Student: A loop phenylalanine beside an arginine marks this site on the PpiC domain of the chaperone SurA from Albidiferax ferrireducens.

The target: VTQSRARHILLRVSPQLTESAARDKLNEFKKRVAAGQADFAALARDHSQDGSAAQGGDLGWANPGMFVPEFEAVMNSLTPGQISEPLVSRFGVHLIQLME

The starting antibody Fv: VH: DVQLQESGPSLVKPSQTLSLTCSVTGDSFRRGDWSWIRKFPGNRLEYMGYVYFPRGHDYNPSLKSRISITRDTSKNQYYLDLNSVTTEDTATYYCANDDGGYWGQGTLVTVSA VL: DIVLTQSPATLSVTPGNSVSLSCRASQSVGKRLHWYQQKSHESPRLLIKYASTLASGIPSRFSGSGSGTDFTLSINSVETEDFGMYFCQQEYYMIPTFGGGTKLEIK

Folding the sequences together gives this model.
Amino acid sequence: VTQSRARHILLRVSPQLTESAARDKLNEFKKRVAAGQADFAALARDHSQDGSAAQGGDLGWANPGMFVPEFEAVMNSLTPGQISEPLVSRFGVHLIQLME
Amino acid sequence: DVQLQESGPSLVKPSQTLSLTCSVTGDSFRRGDWSWIRKFPGNRLEYMGYVYFPRGHDYNPSLKSRISITRDTSKNQYYLDLNSVTTEDTATYYCANDDGGYWGQGTLVTVSA
Amino acid sequence: DIVLTQSPATLSVTPGNSVSLSCRASQSVGKRLHWYQQKSHESPRLLIKYASTLASGIPSRFSGSGSGTDFTLSINSVETEDFGMYFCQQEYYMIPTFGGGTKLEIK
């Protein structure tokens, strides 16, 4: 059984933050990280609305099937170190980085 | 197929903690969100909160200082703790999974002196 | 918070006739609006997801429509097993909220 380790930033959709605005914000974060102008873990601590925010978005090691299906599909399409396109789920909009 | 079953006390005294267990049985390996919902007398439904893998959770703001939802994946169980109950917490409590596709049978909890 | 207002509160109908139940949201919820049925002594049952998609195992006489703030559940040719409570639920803004319900009863 191969485990995966990922981290993410979740922005919840609300009256103050539309789905498209959340995608735009996460794309901006992705660009800053890729340019070396921001740290993914720091952005997660500052902006993520998920319980993992305090750990820099780190979700830990997980067996296949432990993530919700739409998240896991995107995670499985990444190579280590790669950051995803923003992903919409029922919980909000995610930016995912595969760690290992 | 997935089956959910609530268990716990049917009577709790005011100011105590209400603790319920949801046991999940069957062949499903879907590990999405696991939630608690309650129905008050008078047919009002309230979504109490959910947990989702890995460390995701959120609670109804009206309950946030009193509620905890946790899970034990080794036992296929998840739990509701609601602190400092009052008679206003008398309701039928349901556990649910998979976007409302699977519900337990519900358990009536009465909060009374 | 997103308030869902269901109307009417009670709807009396003779079996065989068709009915429509209304759910109005205080803010747009897109299409993330679900409908549940709850009969006496039973758990809620999902009927319609995402405003218009029939859930597995639900008879085709049930249908849903709408988007944004105004949603309708329609039951074509009501059968006796359809009497009970009907709730709408939004899932656009987490935590989900439910409407107050419409009771469908025999006329």
């Amino acid at each position: 059984v191969t485990q995966s380790r990922a981290r993410h930033i979740l922005l919840r959709v609300s009256p103050q933050l539309t789905e498209s605005a959340a995608r735009d914000k996460l794309n901006e974060f992705k660009k800053r990280v890729a340019a070396g102008q921001a740290d993914f873990a720091a952005l997660a601590r500052d902006h993520s609305q998920d319980g993992s925010a305090a750990q820099g978005g780190d979700l830990g090691w997980a067996n296949p099937g432990m993530f919700v299906p739409e998240f896991e599909a995107v995670m499985n399409s990444l190579t280590p170190g790669q950051i995803s396109e923003p992903l919409v789920s029922r919980f909000g909009v995610h930016l995912i980085q595969l760690m290992e | 197929d997935v089956q959910l079953q609530e268990s716990g006390p049917s009577l709790v005294k005011p100011s105590q903690t209400l603790s319920l267990t949801c046991s999940v049985t069957g062949d499903s390996f879907r590990r999405g969100d696991w939630s608690w919902i309650r129905k008050f007398p008078g047919n009002r439904l309230e979504y109490m909160g959910y947990v989702y893998f890995p460390r995701g959770h959120d609670y109804n703001p009206s309950l946030k200082s009193r509620i905890s939802i946790t899970r034990d994946t080794s036992k296929n169980q998840y739990y509701l703790d609601l602190n400092s109950v009052t008679t206003e917490d008398t309701a039928t409590y349901y556990c649910a999974n998979d976007d409302g596709g699977y519900w337990g049978q519900g358990t009536l909890v009465t909060v009374s002196a | 918070d997103i308030v869902l207002t269901q109307s009417p509160a009670t709807l009396s109908v003779t079996p065989g006739n068709s009915v429509s139940l209304s759910c109005r949201a205080s803010q747009s919820v897109g299409k993330r609006l679900h409908w549940y049925q709850q009969k006496s002594h039973e758990s809620p049952r999902l009927l319609i997801k995402y405003a218009s998609t029939l859930a597995s195992g639900i008879p085709s006489r049930f249908s849903g429509s709408g988007s944004g703030t105004d949603f309708t559940l329609s039951i074509n040719s009501v059968e006796t097993e359809d009497f009970g409570m009907y709730f709408c639920q939004q899932e656009y803004y987490m935590i989900p909220t439910f409407g107050g319900g419409t009771k469908l009863e025999i006329k």

Tutor: Structures and binding changes alike are computed here, not measured in the lab. Numbering runs sequentially along each chain. Each variant builds on the parent, the best design so far.

Student: Heavy-chain R31 rests on target M66, and heavy-chain P54 on target L59 and F67. Do R31L and P54F make a better or worse binder?

Tutor: A worse one, by prediction, so the parent stays. No reliable pose emerges to show which edit is responsible.

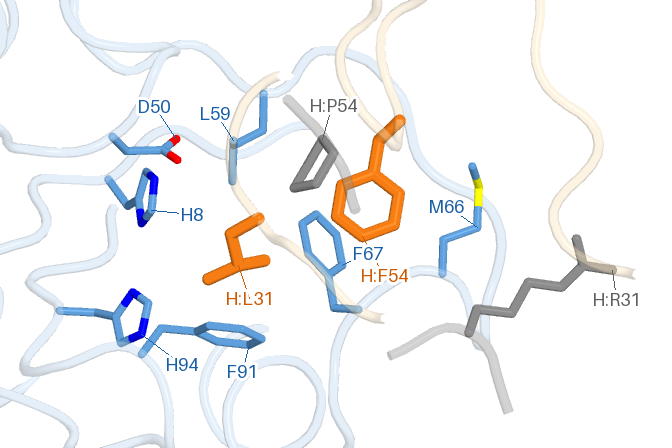
Heavy-chain P54F and R31L near target L59, M66 and F67, with old side chains gray, new ones orange and target residues blue. The close-ups each come from a single predicted structure, whose polar contacts are dashed; the text goes by what most predictions agree on, which may be fewer bonds.

Student: Heavy-chain R30 touches target P69, while heavy-chain D33 salt-bridges target R90 and touches F91. How do R30A and D33L compare with the parent?

Tutor: Predicted binding is about equal, and neither is kept. Alanine grazes target G65, and leucine lies against R90 and F91, perhaps making up for the salt bridge with nonpolar contact.

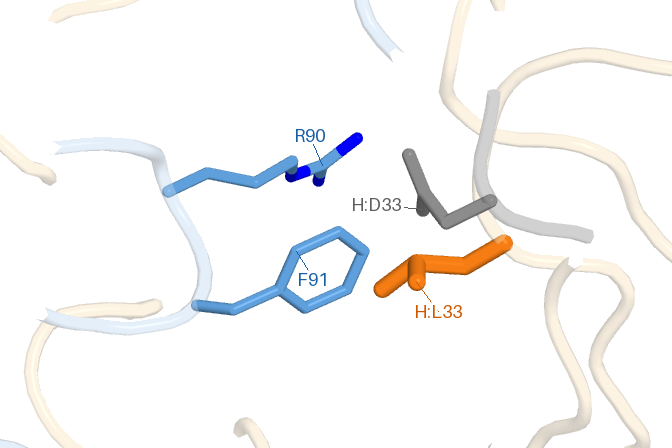
Heavy-chain D33L beside target R90 and F91.

Student: Heavy-chain Y52 hydrogen-bonds to target D50 and leans on F91; light-chain Y92 touches target V13. Are Y52N and Y92F favourable or unfavourable?

Tutor: Unfavourable in the prediction, so both are dropped. The pose is uncertain, but asparagine may be too small to fill the tyrosine's space.

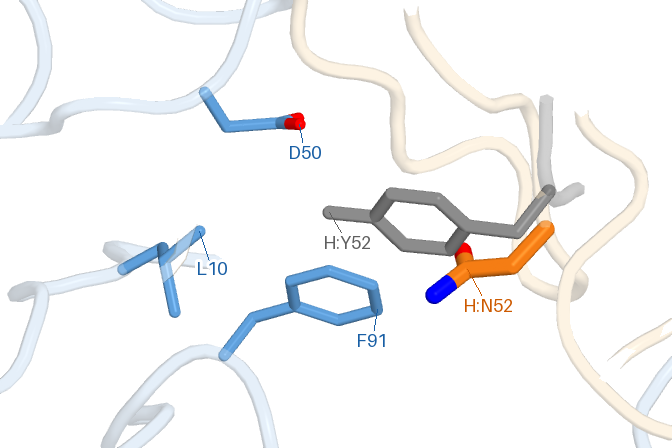
Heavy-chain Y52N near target L10, D50 and F91.

Student: Do heavy-chain D33E and Y52W, replacing those partners of target R90 and D50, reduce affinity?

Tutor: No, computed affinity is similar, and the parent stands. Glutamate keeps the salt bridge. Tryptophan loses the hydrogen bond but meets target H8, F67, V68, F71, F91 and H94, while heavy-chain R55 loses its bond to the target backbone. Gains and losses may cancel.

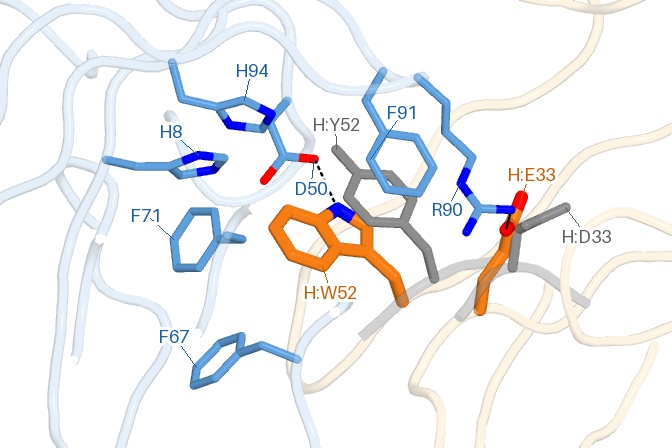
Heavy-chain Y52W and D33E among target H8, F67, R90 and F91.

Student: Light-chain E91 salt-bridges target R90, and light-chain Y93 lies along target V13, S14 and P15. Do E91I and Y93K affect binding at all?

Tutor: Yes, they weaken predicted binding and are discarded. No dependable pose results, though removing a negative charge beside target R90 is a plausible cost.

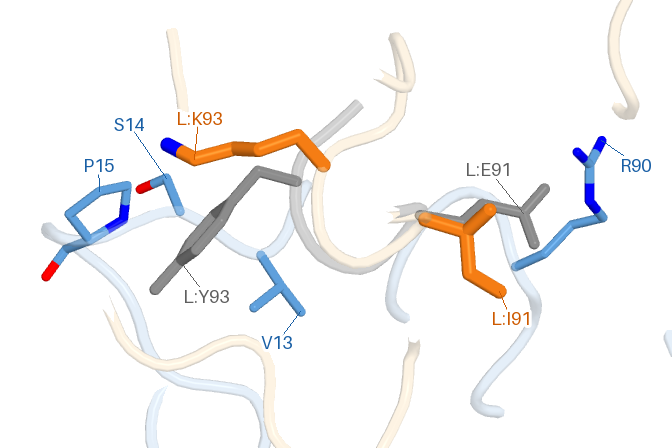
Light-chain Y93K and E91I, laid onto the parent's pose, near target V13, P15 and R90.

Student: Heavy-chain Y52K and P54V replace the tyrosine on target D50 and F91 and the proline on target L59 and F67. A better or worse binder?

Tutor: Predicted worse, so neither stays. With placement unresolved, I can only suggest that lysine lacks the ring's packing surface, or that proline shapes the loop.

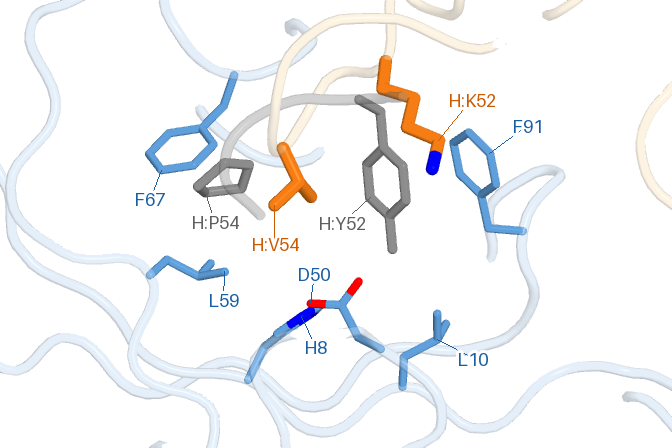
Heavy-chain Y52K and P54V near target D50, L59, F67 and F91.

Student: Heavy-chain G32 grazes target V68, and light-chain Y93 covers target V13 to P15. Do G32R and Y93R leave binding better or worse?

Tutor: Worse, as modelled, and the parent remains. There is no trustworthy pose; arginine may not fit where glycine sits.

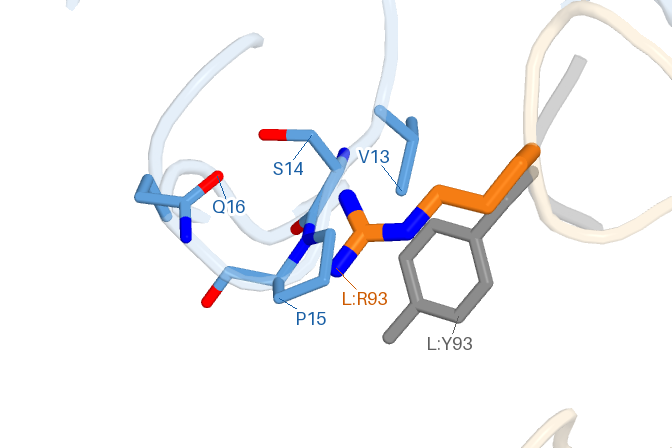
Light-chain Y93R, laid onto the parent's pose, beside target V13 to Q16.

Student: Heavy-chain R55 hydrogen-bonds to the backbone of target D58, and heavy-chain D99 brushes target R90. Are R55G and D99E favourable?

Tutor: They look neutral in the prediction and are not kept. Glycine makes no lasting contact, and glutamate sits near the like-charged target E70. The lost hydrogen bond seems dispensable.

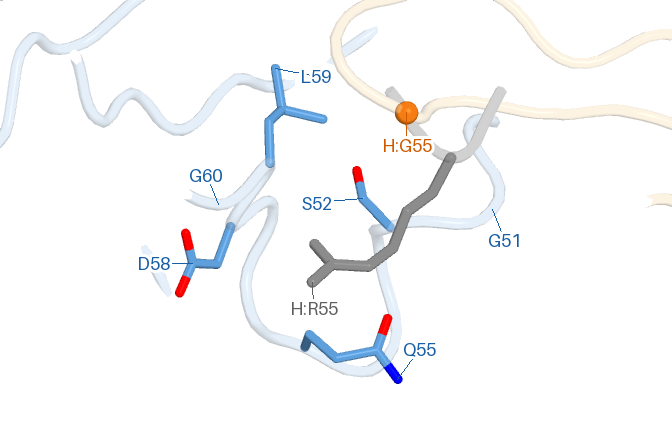
Heavy-chain R55G near target D58, L59 and G60.

Student: Heavy-chain F53 rests on target A62 and M66, and heavy-chain G56 skims target D50. Do F53L and G56A reduce affinity?

Tutor: No, predicted affinity rises greatly, and this becomes the parent. Leucine nestles among target H8, L59, F67 and F71, while alanine only brushes D50, S52 and L59. Heavy-chain Y52 gains packing and a backbone-to-backbone hydrogen bond with target V68, and heavy-chain P54 reaches target A62, though the bond to target D58 goes. Branched leucine probably suits this largely hydrophobic pocket, but alanine may also help by stiffening the loop.

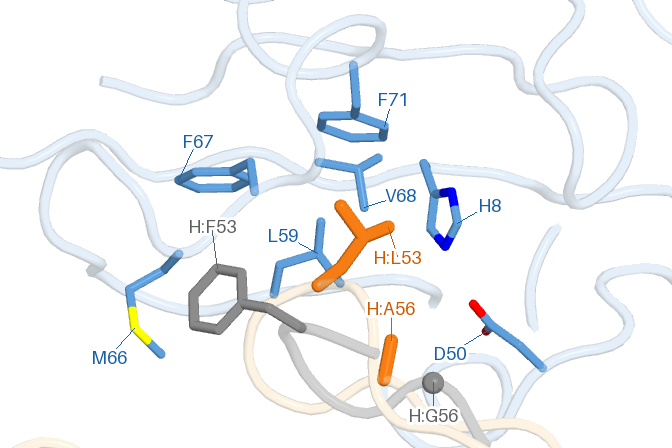
Heavy-chain F53L and G56A among target H8, D50, L59, F67 and F71.

Student: Heavy-chain R55 now lies on target L59 and G60, and heavy-chain D33 still meets target R90 and F91. Do D33Y and R55Y change anything?

Tutor: Yes, computed binding weakens sharply, so both are dropped. No clear pose emerges; two rigid rings may crowd the interface.

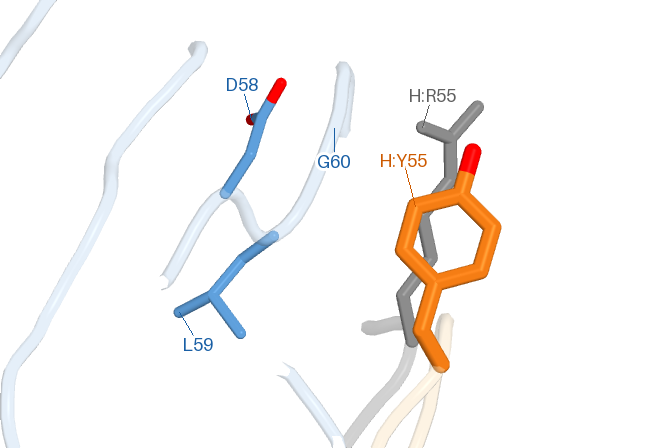
Heavy-chain R55Y beside target D58, L59 and G60.

Student: Heavy-chain D58 salt-bridges target R12, while heavy-chain D99 has no consistent partner. Do D58N and D99N make a better or worse binder?

Tutor: A better one by prediction, and the new parent. Heavy-chain N58 hydrogen-bonds to target R12 and touches D50; heavy-chain N99 contacts and hydrogen-bonds to target R90. Neutral amides may engage the arginines without repelling target D50 and E70.

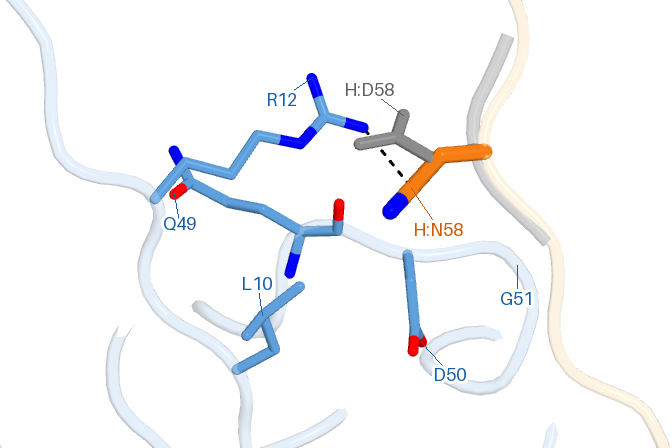
Heavy-chain D58N near target R12, D50 and G51.

Student: Heavy-chain Y52 bonds to target D50 and touches V68 and F91; heavy-chain N58 bonds to target R12. Is binding better or worse with Y52F and N58D?

Tutor: Predicted worse, so the parent holds. Aspartate restores the salt bridge. Phenylalanine touches target L10, D50 and F91 but cannot hydrogen-bond to D50, and heavy-chain L53 loses target H8. The missing hydroxyl may be the cost.

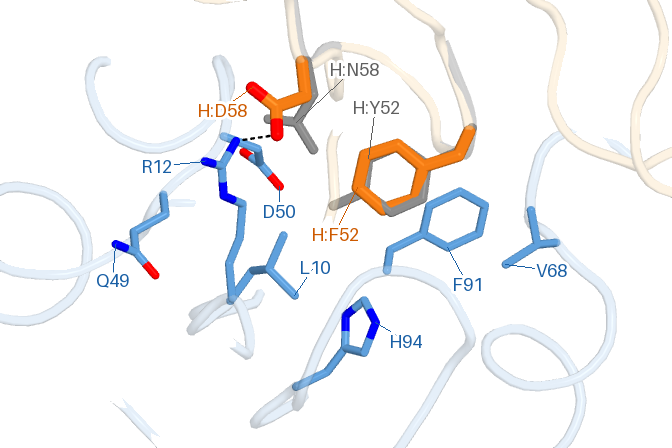
Heavy-chain Y52F and N58D near target R12, D50 and F91.

Student: Heavy-chain R30 now just grazes target G65. Is R30I favourable alongside the same heavy-chain N58D at target R12?

Tutor: The pair is computed as neutral and is not kept. Isoleucine also grazes target G65, and the salt bridge returns. That points toward heavy-chain Y52F as the previous variant's problem.

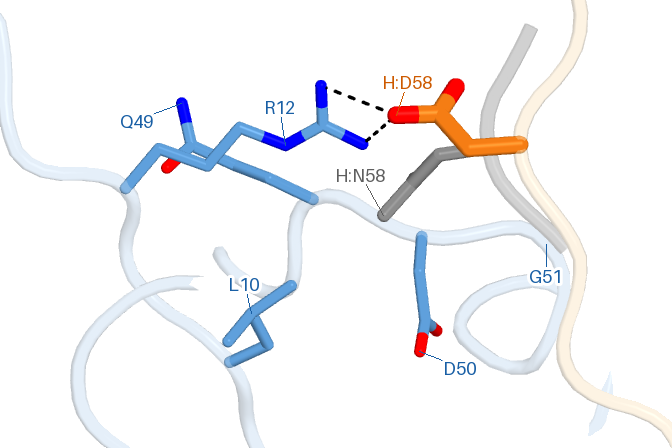
Heavy-chain N58D beside target R12, Q49 and D50.

Student: Heavy-chain Y50 and Y52 both touch target F91, and the latter bonds to target D50. Do Y50H and Y52F reduce affinity?

Tutor: Yes, predicted affinity falls, and both are discarded. Histidine keeps the contact, but phenylalanine lacks the hydrogen bonds to target D50 and V68, and heavy-chain L53 again loses target H8. Suspicion stays on the hydroxyl.

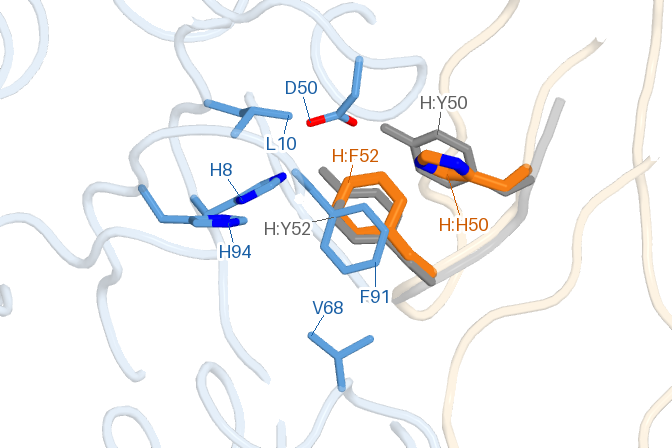
Heavy-chain Y52F and Y50H near target D50, V68 and F91.

Student: Heavy-chain Y52M replaces that ring on target D50, V68 and F91, and light-chain Y92M the ring on target V13. Any effect?

Tutor: Yes, modelled binding is far weaker, so the parent stays. The pose is unresolved; flexible methionine may substitute poorly for either ring.

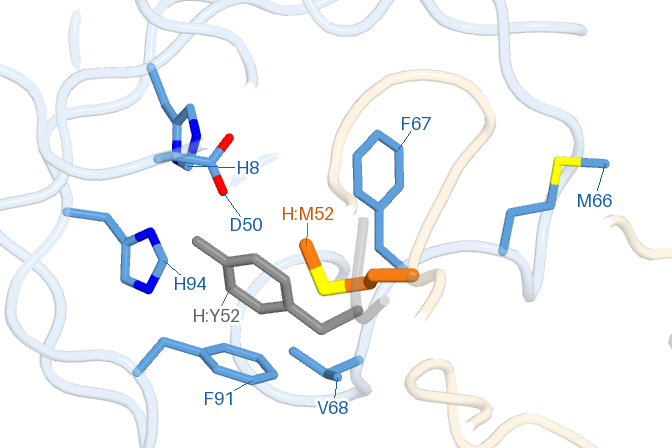
Heavy-chain Y52M among target D50, V68 and F91.

Student: Heavy-chain Y50 touches target F91, and light-chain Y93 covers target V13 to P15. Do Y50H and Y93R make a better or worse binder?

Tutor: A better one in the prediction, and both are kept. Histidine only skims target F91, and arginine target R12. However, light-chain Y92 gains a backbone hydrogen bond to target R12 and contact with P15, and heavy-chain N58 bonds to the backbone of target G51. Some contacts go, including the backbone bond to target V68. The benefit may come from the loops resettling. Both edits appear earlier in losing pairs, so context seems to matter.

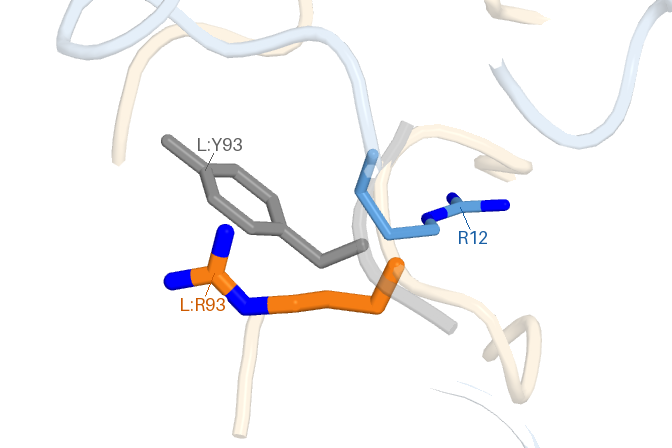
Light-chain Y93R near target R12, with the earlier binder laid onto the new pose.

Student: Which design is best overall?

Tutor: This one, carrying heavy-chain Y50H, F53L, G56A, D58N and D99N with light-chain Y93R. It is predicted to bind far better than the start, with a confidently modelled interface.

Its sequence: VH: DVQLQESGPSLVKPSQTLSLTCSVTGDSFRRGDWSWIRKFPGNRLEYMGHVYLPRAHNYNPSLKSRISITRDTSKNQYYLDLNSVTTEDTATYYCANDNGGYWGQGTLVTVSA VL: DIVLTQSPATLSVTPGNSVSLSCRASQSVGKRLHWYQQKSHESPRLLIKYASTLASGIPSRFSGSGSGTDFTLSINSVETEDFGMYFCQQEYRMIPTFGGGTKLEIK

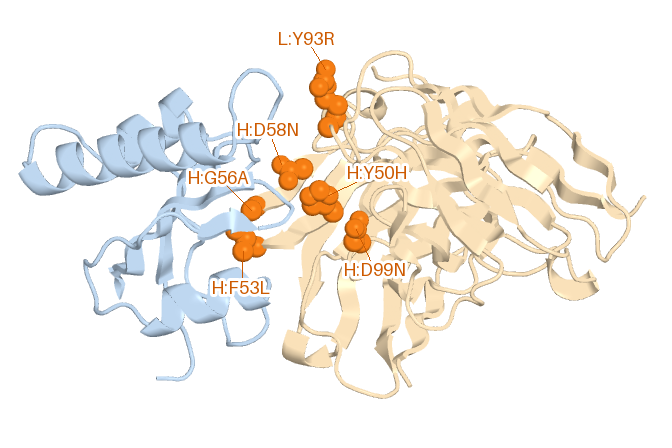
The final complex, with target pale blue, binder pale orange and side chains differing from the start as orange spheres.

Student: What does this target want from a binder?

Tutor: The predictions favour a compact hydrophobic centre: heavy-chain L53 among target H8, L59, F67 and F71, with heavy-chain P54 alongside. Heavy-chain position 52 suits a large aromatic, particularly tyrosine, which both covers target F91 and bonds to D50.

Around that centre, they favour polar partners: heavy-chain D33 and N99 and light-chain E91 for target R90, and heavy-chain N58 by target D50 and G51. Light-chain Y92 holds the edge at target R12 and P15, while heavy-chain position 30 seems tolerant.

They argue against asparagine, lysine, methionine or phenylalanine at heavy-chain 52, added bulk at heavy-chain 32 or 54, tyrosines at heavy-chain 33 and 55 together, and losing the acid at light-chain 91. Since every edit comes paired, each single-position preference remains an inference.